# Shaping a nanobody against deoxyribose-phosphate aldolase

The target is deoxyribose-phosphate aldolase from *Corynebacterium*, possibly just one domain of the enzyme. The site combines strands from several parts of the chain with an acidic loop near the C-terminus.

Target sequence: MEEVRSQSAGQHRVLVSPHHVLAAEGAEHVIAVAGYPTGRHHSLVKAAEARLAVQSGAAEVWVAVDALLGDATSLLSELVTLREACPLPVRLGLILPEYPALPVVEYVRAAEQAGYQCLIETGSVVSDDEAPDTQLSIESL

The binder is a 115-residue nanobody, with three binding loops (CDR1, CDR2 and CDR3) on a supporting framework.

Starting sequence: EVQLVESGGGLVQAGESLRLSCAASGSNLRILRMGWYRQPPGKQREGVAAISEFGFTKYAESVKGRFAISKANAKNTVYLQMNSLRPEDTAVYYCKVRIPYGKYWGQGTQVTVSS

Here is the predicted structure of the unmutated complex.
């Protein structure tokens, strides 16, 4: 079971695999991953995974996408599929690939257009220049 | 426009601790991320630690276990607790804040660790 805890909001947030959402009972906010770590799953499989996590009590889902996907329209289509599978008030986040085929700005714009709430950075503490300006929250794994 | 005020730097001996703070001010602030960067003498600026709007933290490998980032949301203030300081931690430390459609840097505060 993966856990991430927040100290600043006075809330305990727990990051779990979708199979383990029920094991995270007692957390104030359960975040599940979908398609993590590779993102190389069919969009409908990720959508089903995310929907089941929400049905088990996840309030937020972080979505992994294929880093090798070079088509911004396909990216947006997938993010919309996940949004539709997990309607508001469920929060969605996009896990940014570390070495993406598309420019990072395309991921940011797709997440904004699809109605996501946050972007998740992976890897080491990032350069100031890597993420474009956005209204989305920025989290780290 | 956002103003950042950094404090807490100084001269200390190896093994000692310092606590940096950075207070952000401005109208209608929503802070998406706050972090600390440092520029050692003669080297490029490097990331040290960051904390997200919801409190997820990230650290450079060289400081994990010794440094802790935290924040006080009501004061829009980020802190960096630096323990077990080493001479290689000597640098100008900069606070950085990201808001919707904006990024701001503090003026920098000097930390000097003598052996």
């Amino acid at each position: 079971m993966e856990e991430v805890r927040s100290q600043s909001a006075g809330q305990h947030r727990v990051l779990v695999s979708p199979h383990h959402v029920l094991a995270a009972e007692g957390a104030e906010h359960v975040i599940a991953v979908a398609g993590y770590p590779t993102g190389r799953h069919h969009s409908l499989v990720k959508a089903a995974e995310a929907r089941l996590a929400v049905q088990s009590g996840a309030a937020e889902v972080w979505v992994a996408v294929d880093a090798l996907l070079g088509d911004a329209t396909s990216l947006l289509s997938e993010l919309v599929t996940l949004r539709e599978a997990c309607p508001l008030p469920v929060r969605l986040g996009l896990i940014l690939p570390e070495y993406p085929a598309l420019p990072v700005v395309e991921y940011v714009r797709a997440a904004e257009q699809a109605g996501y709430q946050c972007l998740i950075e992976t890897g080491s503490v990032v350069s100031d220049d890597e993420a474009p300006d956005t209204q989305l929250s920025i989290e780290s794994l | 426009e956002v103003q950042l005020v950094e404090s807490g730097g100084g001269l200390v001996q190896a093994g000692e601790s310092l606590r940096l703070s950075c207070a952000a001010s401005g109208s209608n602030l929503r802070i998406l991320r706050m972090g600390w960067y440092r520029q050692p003498p003669g080297k490029q600026r490097e990331g040290v630690a960051a904390i997200s709007e919801f409190g997820f933290t990230k650290y450079a490998e060289s400081v994990k276990g010794r440094f802790a980032i935290s924040k006080a949301n009501a004061k829009n203030t980020v802190y960096l607790q630096m323990n077990s300081l080493r001479p290689e931690d000597t640098a100008v430390y900069y606070c950085k804040v990201r808001i919707p459609y904006g990024k701001y840097w503090g003026q920098g505060t000097q930390v000097t660790v003598s052996s």

Residues are numbered sequentially along each chain, not by an antibody scheme. All structures and binding effects here come from computation, not measurement. Each variant is made from the best design so far and compared with it.

## R33F

The binder's Arg33, in CDR1, forms a salt bridge with the target's Glu121. In the presence of R33F, predicted binding appears diminished.

The variant has no reliably modelled position on the target. Phenylalanine cannot pair with a carboxylate, so the lost charge is a likely cause.

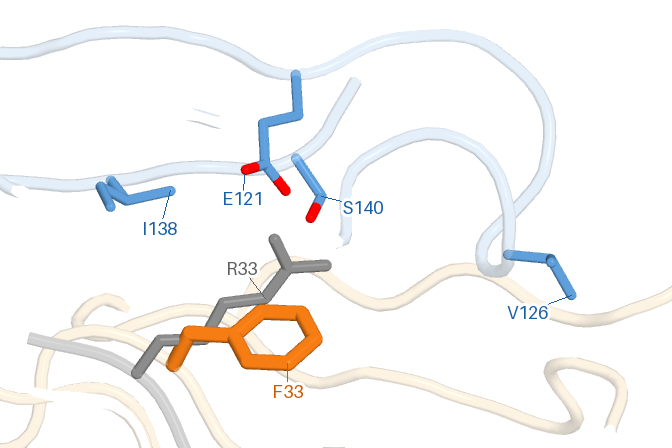
R33F, with the old side chain in gray, the new one in orange, and target residues Glu121, Val126, Ile138 and Ser140 in blue. In every panel, a dashed line is a polar contact in that particular model; the text counts only contacts that most of the models share.

## I51N

Ile51, in the binder's CDR2, only grazes the target's Ser8. Predicted binding under I51N is impaired.

No dependable complex emerges, which so slight a contact does not explain. This position usually faces a nanobody's core, so a polar residue may unsettle the base of the loop.

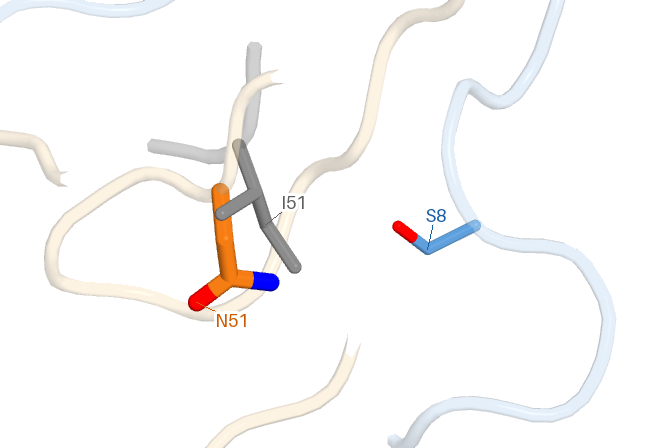
I51N beside the target's Ser8.

## R98V

In CDR3, the binder's Arg98 hydrogen-bonds to the backbone of target residues Ala131 and Pro132 and rests against Ile138. The R98V variant is predicted to match the best design so far.

Valine retains only a contact with Ala131, suggesting that the arginine's hydrogen bonds add little net benefit. Arg98 stays.

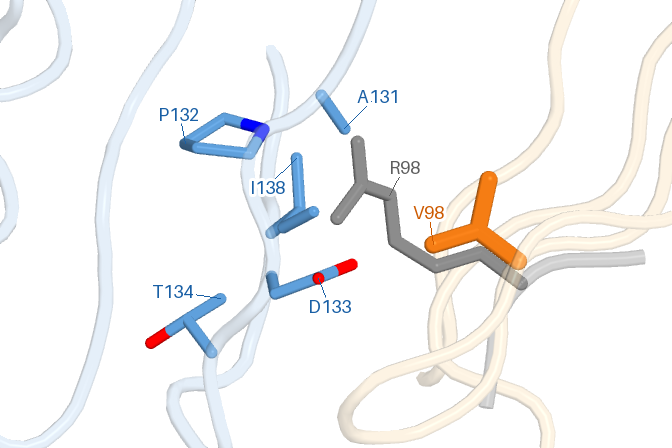
R98V with target residues Ala131 to Thr134 and Ile138.

## K96D

The binder's Lys96, also in CDR3, lies against the target's Asp128 in a salt bridge. K96D presumably leaves binding on par with the best design so far.

Asp96 makes no lasting target contact. The binder's Arg98 trades its backbone hydrogen bonds for a salt bridge with Glu121, and its Lys103 loses one with Asp133. Binder residues Tyr37 and Phe54 gain contacts with Ser127 and Glu139, respectively. This rearrangement may offset the charge reversal, but the mutation is not kept.

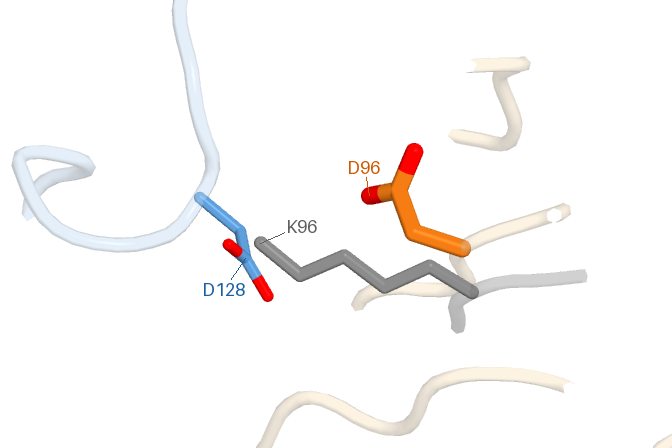
K96D beside the target's Asp128.

## R98L

Leucine now replaces the binder's Arg98, which reaches Ala131, Pro132 and Ile138 on the target. The R98L variant is predicted to keep its affinity.

Like valine, leucine touches only Ala131. The binder's Lys103 loses its salt bridge with Asp133, while the Phe54 backbone gains hydrogen bonds to the target's Ser8 and Glu139. Position 98 seems tolerant, and arginine remains.

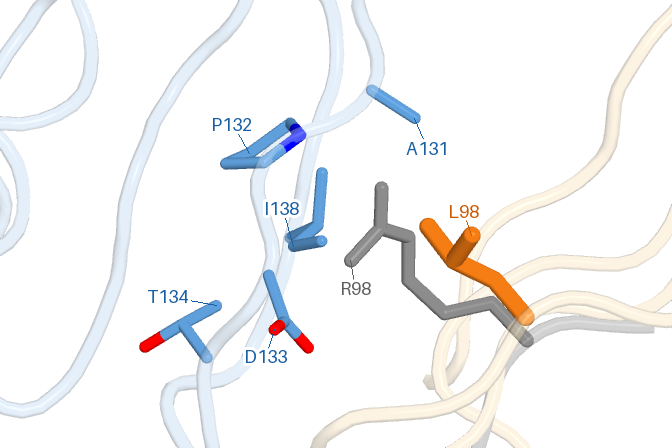
R98L with target residues Ala131 to Thr134 and Ile138.

## P100Y

Pro100, in the binder's CDR3, sits against the target's Gln135. With P100Y, predicted binding appears weaker.

The variant cannot be placed with confidence. Proline restricts the backbone, so replacing it may loosen a useful loop shape.

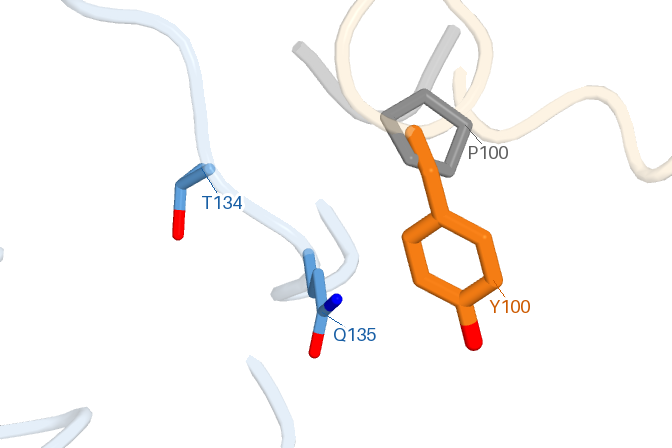
P100Y near the target's Thr134 and Gln135.

## P100I

Isoleucine offers a smaller, aliphatic replacement for the binder's Pro100 beside target Gln135. Computed binding under P100I is impaired.

Again the binding geometry is uncertain. Since both replacements do worse, the proline's backbone constraint probably matters more than a hydrophobic contact.

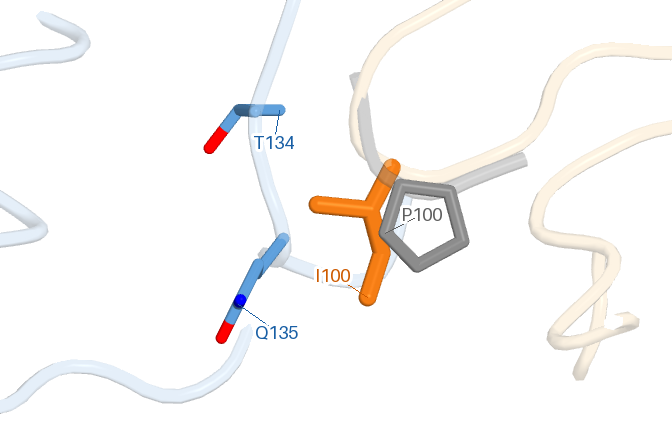
P100I laid onto the earlier design's pose, near the target's Thr134 and Gln135.

## F54D

The binder's Phe54, in CDR2, leans on the target's Arg13 and Glu139, and its backbone hydrogen-bonds to Ser6. F54D is predicted to underperform the best design so far.

No convincing arrangement is found. Aspartate might pair with Arg13, but it removes the ring and brings a negative charge near Glu139, either of which could outweigh that benefit.

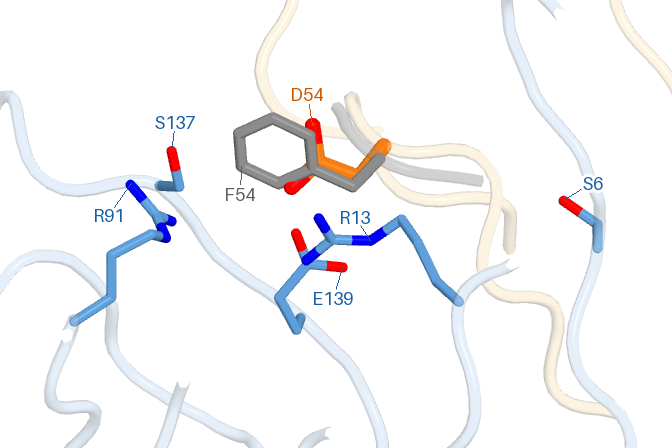
F54D among target residues Ser6, Arg13, Arg91, Ser137 and Glu139.

## G55R

Next along CDR2, the binder's Gly55 brushes the target's Ser6 and Ser8. G55R presumably makes the binder neither better nor worse.

Arg55 reaches target residues Ala9 and Gly10, while the binder's Arg33 gains Ser140 and its Phe56 gains Gln7. However, the binder loses contacts with the target's Val4, Ser6 and Asp128. The changes seem to cancel, and glycine stays.

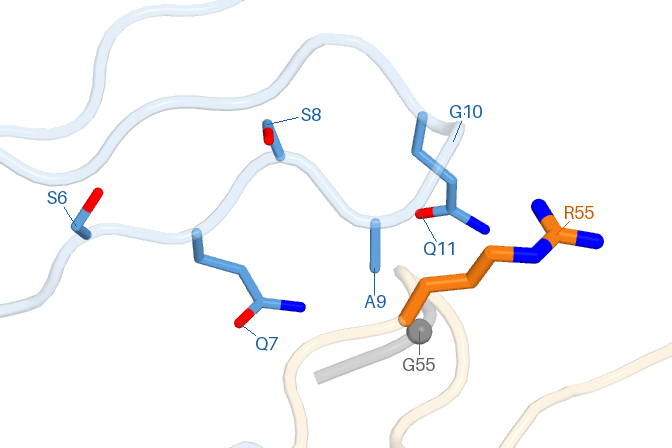
G55R alongside target residues Ser6 to Gln11.

## F54Y

This mutation adds a hydroxyl to the binder's Phe54, the ring against target Arg13 and Glu139. The F54Y variant gains predicted affinity and becomes the best design so far.

Tyr54 keeps those neighbors, also contacts the target's Ile31, Glu60 and Trp62, and hydrogen-bonds to Glu60 and Arg91. Its backbone bonds to Glu139 in place of Ser6. This mixed surface probably suits a ring with a polar tip, which aspartate could not supply. Elsewhere, the binder's Leu32 meets Ile138, although its Glu53 comes close to the like-charged Glu139.

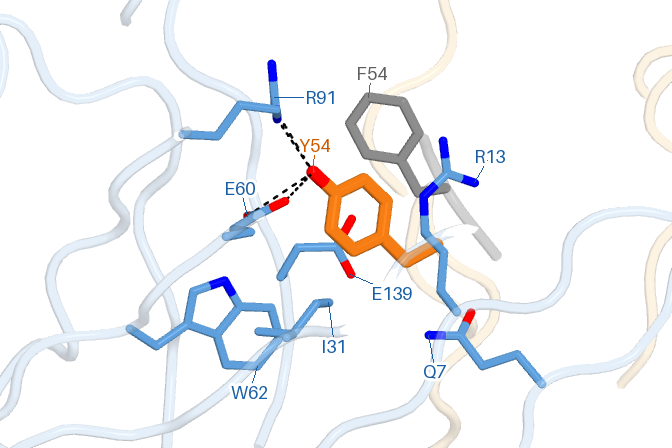
F54Y with target residues including Arg13, Ile31, Glu60, Trp62, Arg91 and Glu139.

## Y101N

In the design carrying F54Y, CDR3 residue Tyr101 lies against the target's Gln135. In the presence of Y101N, predicted binding appears unaffected.

Asparagine only skims target Asp133 and Gln135, and the binder's Phe56 picks up a contact with Ala9. The ring at 101 seems dispensable, but without a gain it is left in place.

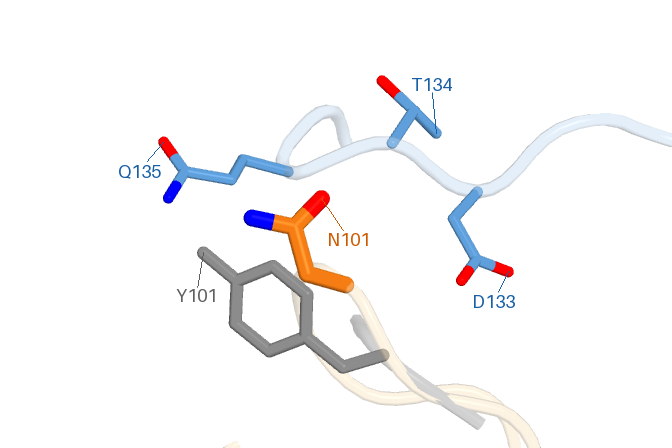
Y101N near the target's Asp133, Thr134 and Gln135.

## K58V

The binder's Lys58, at the end of CDR2, hydrogen-bonds to the backbone of target residues Glu121, Thr122, Gly123 and Leu141, and touches Val125 and Ser140. Binding under K58V is predicted to suffer.

The modelled complex becomes unreliable. Valine is short and has no side-chain donor, so it presumably cannot serve the carbonyls that lysine reaches.

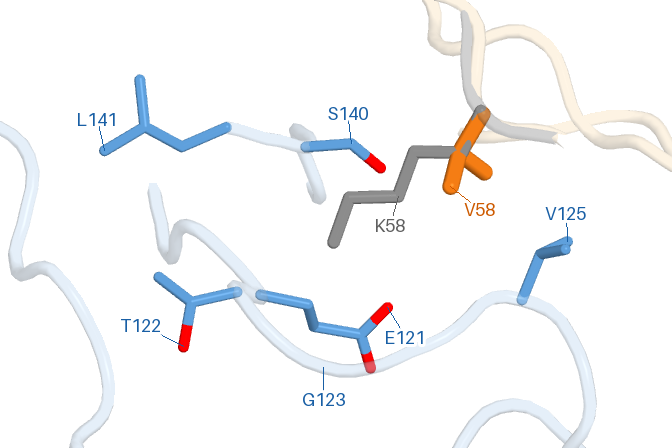
K58V laid onto the earlier design's pose, with target residues Glu121 to Gly123, Val125, Ser140 and Leu141.

## S52N

Ser52, in the binder's CDR2, touches and hydrogen-bonds to the target's Glu139. S52N is predicted to fall far below the best design so far.

No trustworthy placement results. Asparagine can also form hydrogen bonds, so its extra bulk so close to the target strand is a plausible cause.

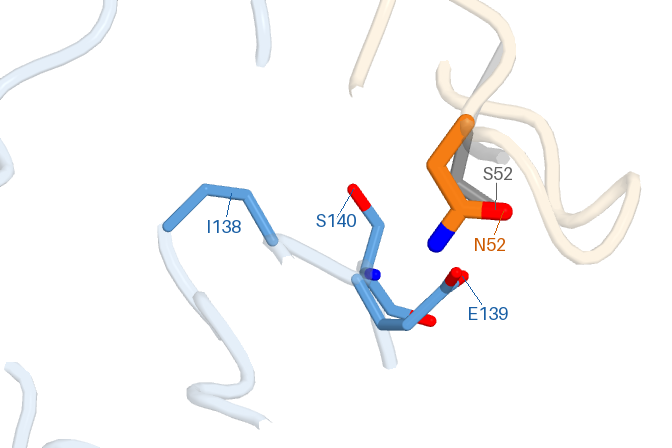
S52N laid onto the earlier design's pose, beside the target's Ile138, Glu139 and Ser140.

## S52G

Glycine removes the side chain of the binder's Ser52, including the hydroxyl bonded to target Glu139. S52G presumably makes the binder far superior, and it is carried forward with F54Y.

Gly52 itself hardly meets the target. Its neighbor Glu53, however, now forms a backbone-to-backbone hydrogen bond with the target's Ile138 and another from its backbone to Glu139, and the like-charge encounter disappears. The binder's Arg33 gains a bond to Ser140, while its Lys58 loses the one to Glu121. Together with S52N, this suggests that less bulk lets CDR2 settle against the strand.

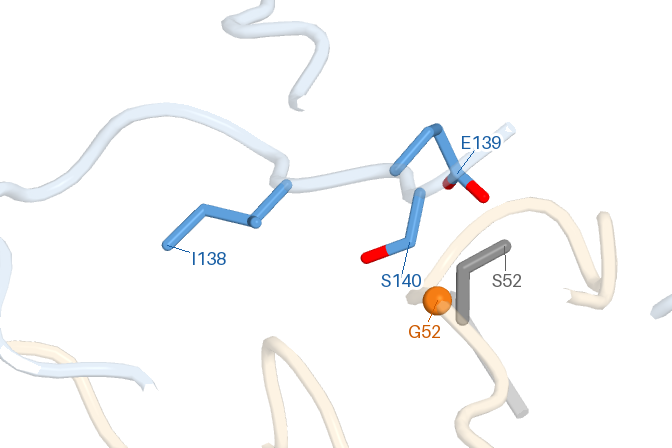
S52G beside the target's Ile138, Glu139 and Ser140.

## K58W

With F54Y/S52G in place, the binder's Lys58 bonds to the backbone of target Gly123 and Leu141 and lies along Val125, Val126, Ser140 and Leu141. The K58W variant loses predicted affinity.

Tryptophan still touches Val126, Ser140 and Leu141, and the binder's Tyr37 gains a bond to the Val126 backbone. The lysine's hydrogen bonds are gone, however, and nonpolar contact apparently cannot replace them.

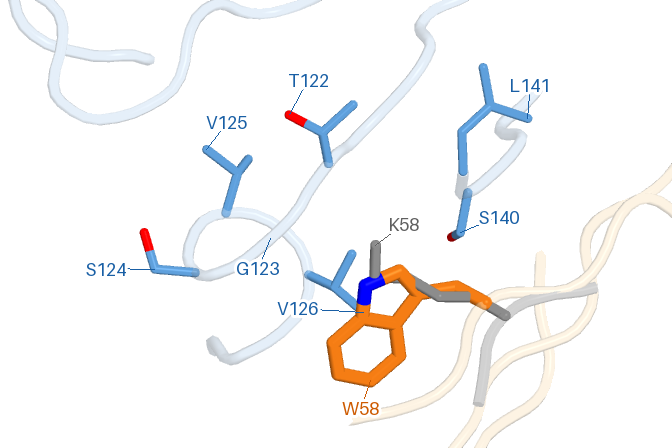
K58W with target residues Thr122 to Val126, Ser140 and Leu141.

## L32P

Leu32, in the binder's CDR1, rests on the target's Ile138. With L32P, predicted binding appears greatly diminished.

Proline makes only faint contact with Leu136 and Ile138. The binder also loses contacts from Arg33 to Ser140, Tyr54 to Cys118 and Phe56 to Arg5. Proline probably both removes hydrophobic contact and distorts CDR1, with effects reaching CDR2.

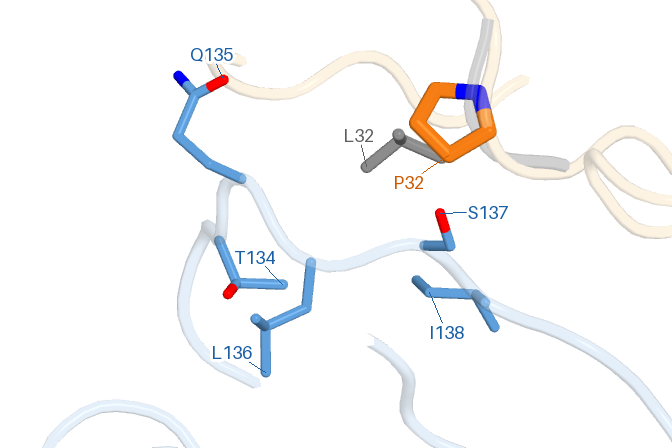
L32P alongside target residues Thr134 to Ile138.

## K58Y

Tyrosine replaces the binder's Lys58, which bridges the backbone of target Gly123 and Leu141. Predicted binding under K58Y is severely impaired.

Tyr58 touches and hydrogen-bonds to Gly123 but loses the target's Val125, Val126, Ser140 and Leu141, and the binder's Tyr54 loses Cys118. A rigid ring seems unable to span the site as a flexible, charged lysine does. The contacts do not fully explain why tyrosine costs more than valine or tryptophan.

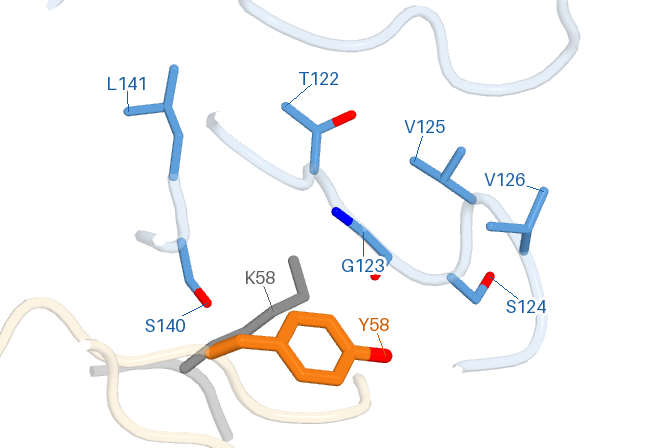
K58Y with target residues Thr122 to Val126, Ser140 and Leu141.

## The resulting design

The best design overall carries S52G/F54Y. Its predicted binding is far better than that of the starting design, and its interface is modelled with confidence.

Final sequence: EVQLVESGGGLVQAGESLRLSCAASGSNLRILRMGWYRQPPGKQREGVAAIGEYGFTKYAESVKGRFAISKANAKNTVYLQMNSLRPEDTAVYYCKVRIPYGKYWGQGTQVTVSS

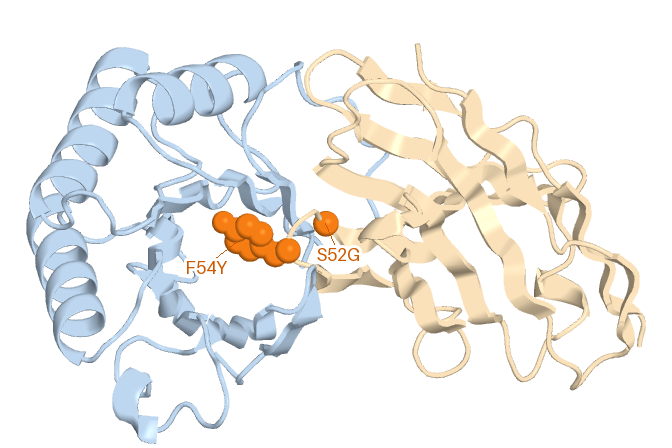
The whole final complex, with the target in pale blue, the binder in pale orange and the changes from the start as orange spheres.

## What this target wants from a binder

The predictions favor a CDR2 that lies close against the target strand around Ile138 and Glu139. Glycine at binder position 52 appears to allow backbone pairing, and tyrosine at 54 combines aromatic contact with hydrogen bonds to the target's Glu60 and Arg91. The binder's Phe56 covers a neighboring patch that includes Leu15, Ile31 and Trp62, though it was never varied.

Around this center, the predictions favor lysine at 58 for the target's backbone carbonyls, arginine at 33 for Glu121 and Asp129, leucine at 32 against Ile138, isoleucine at 51 and proline at 100. Binder positions 55, 96, 98 and 101 tolerate the replacements tried, without benefit.

They disfavor added bulk at 52, an acid at 54, valine or aromatic rings at 58, proline at 32, phenylalanine at 33, asparagine at 51, and tyrosine or isoleucine at 100.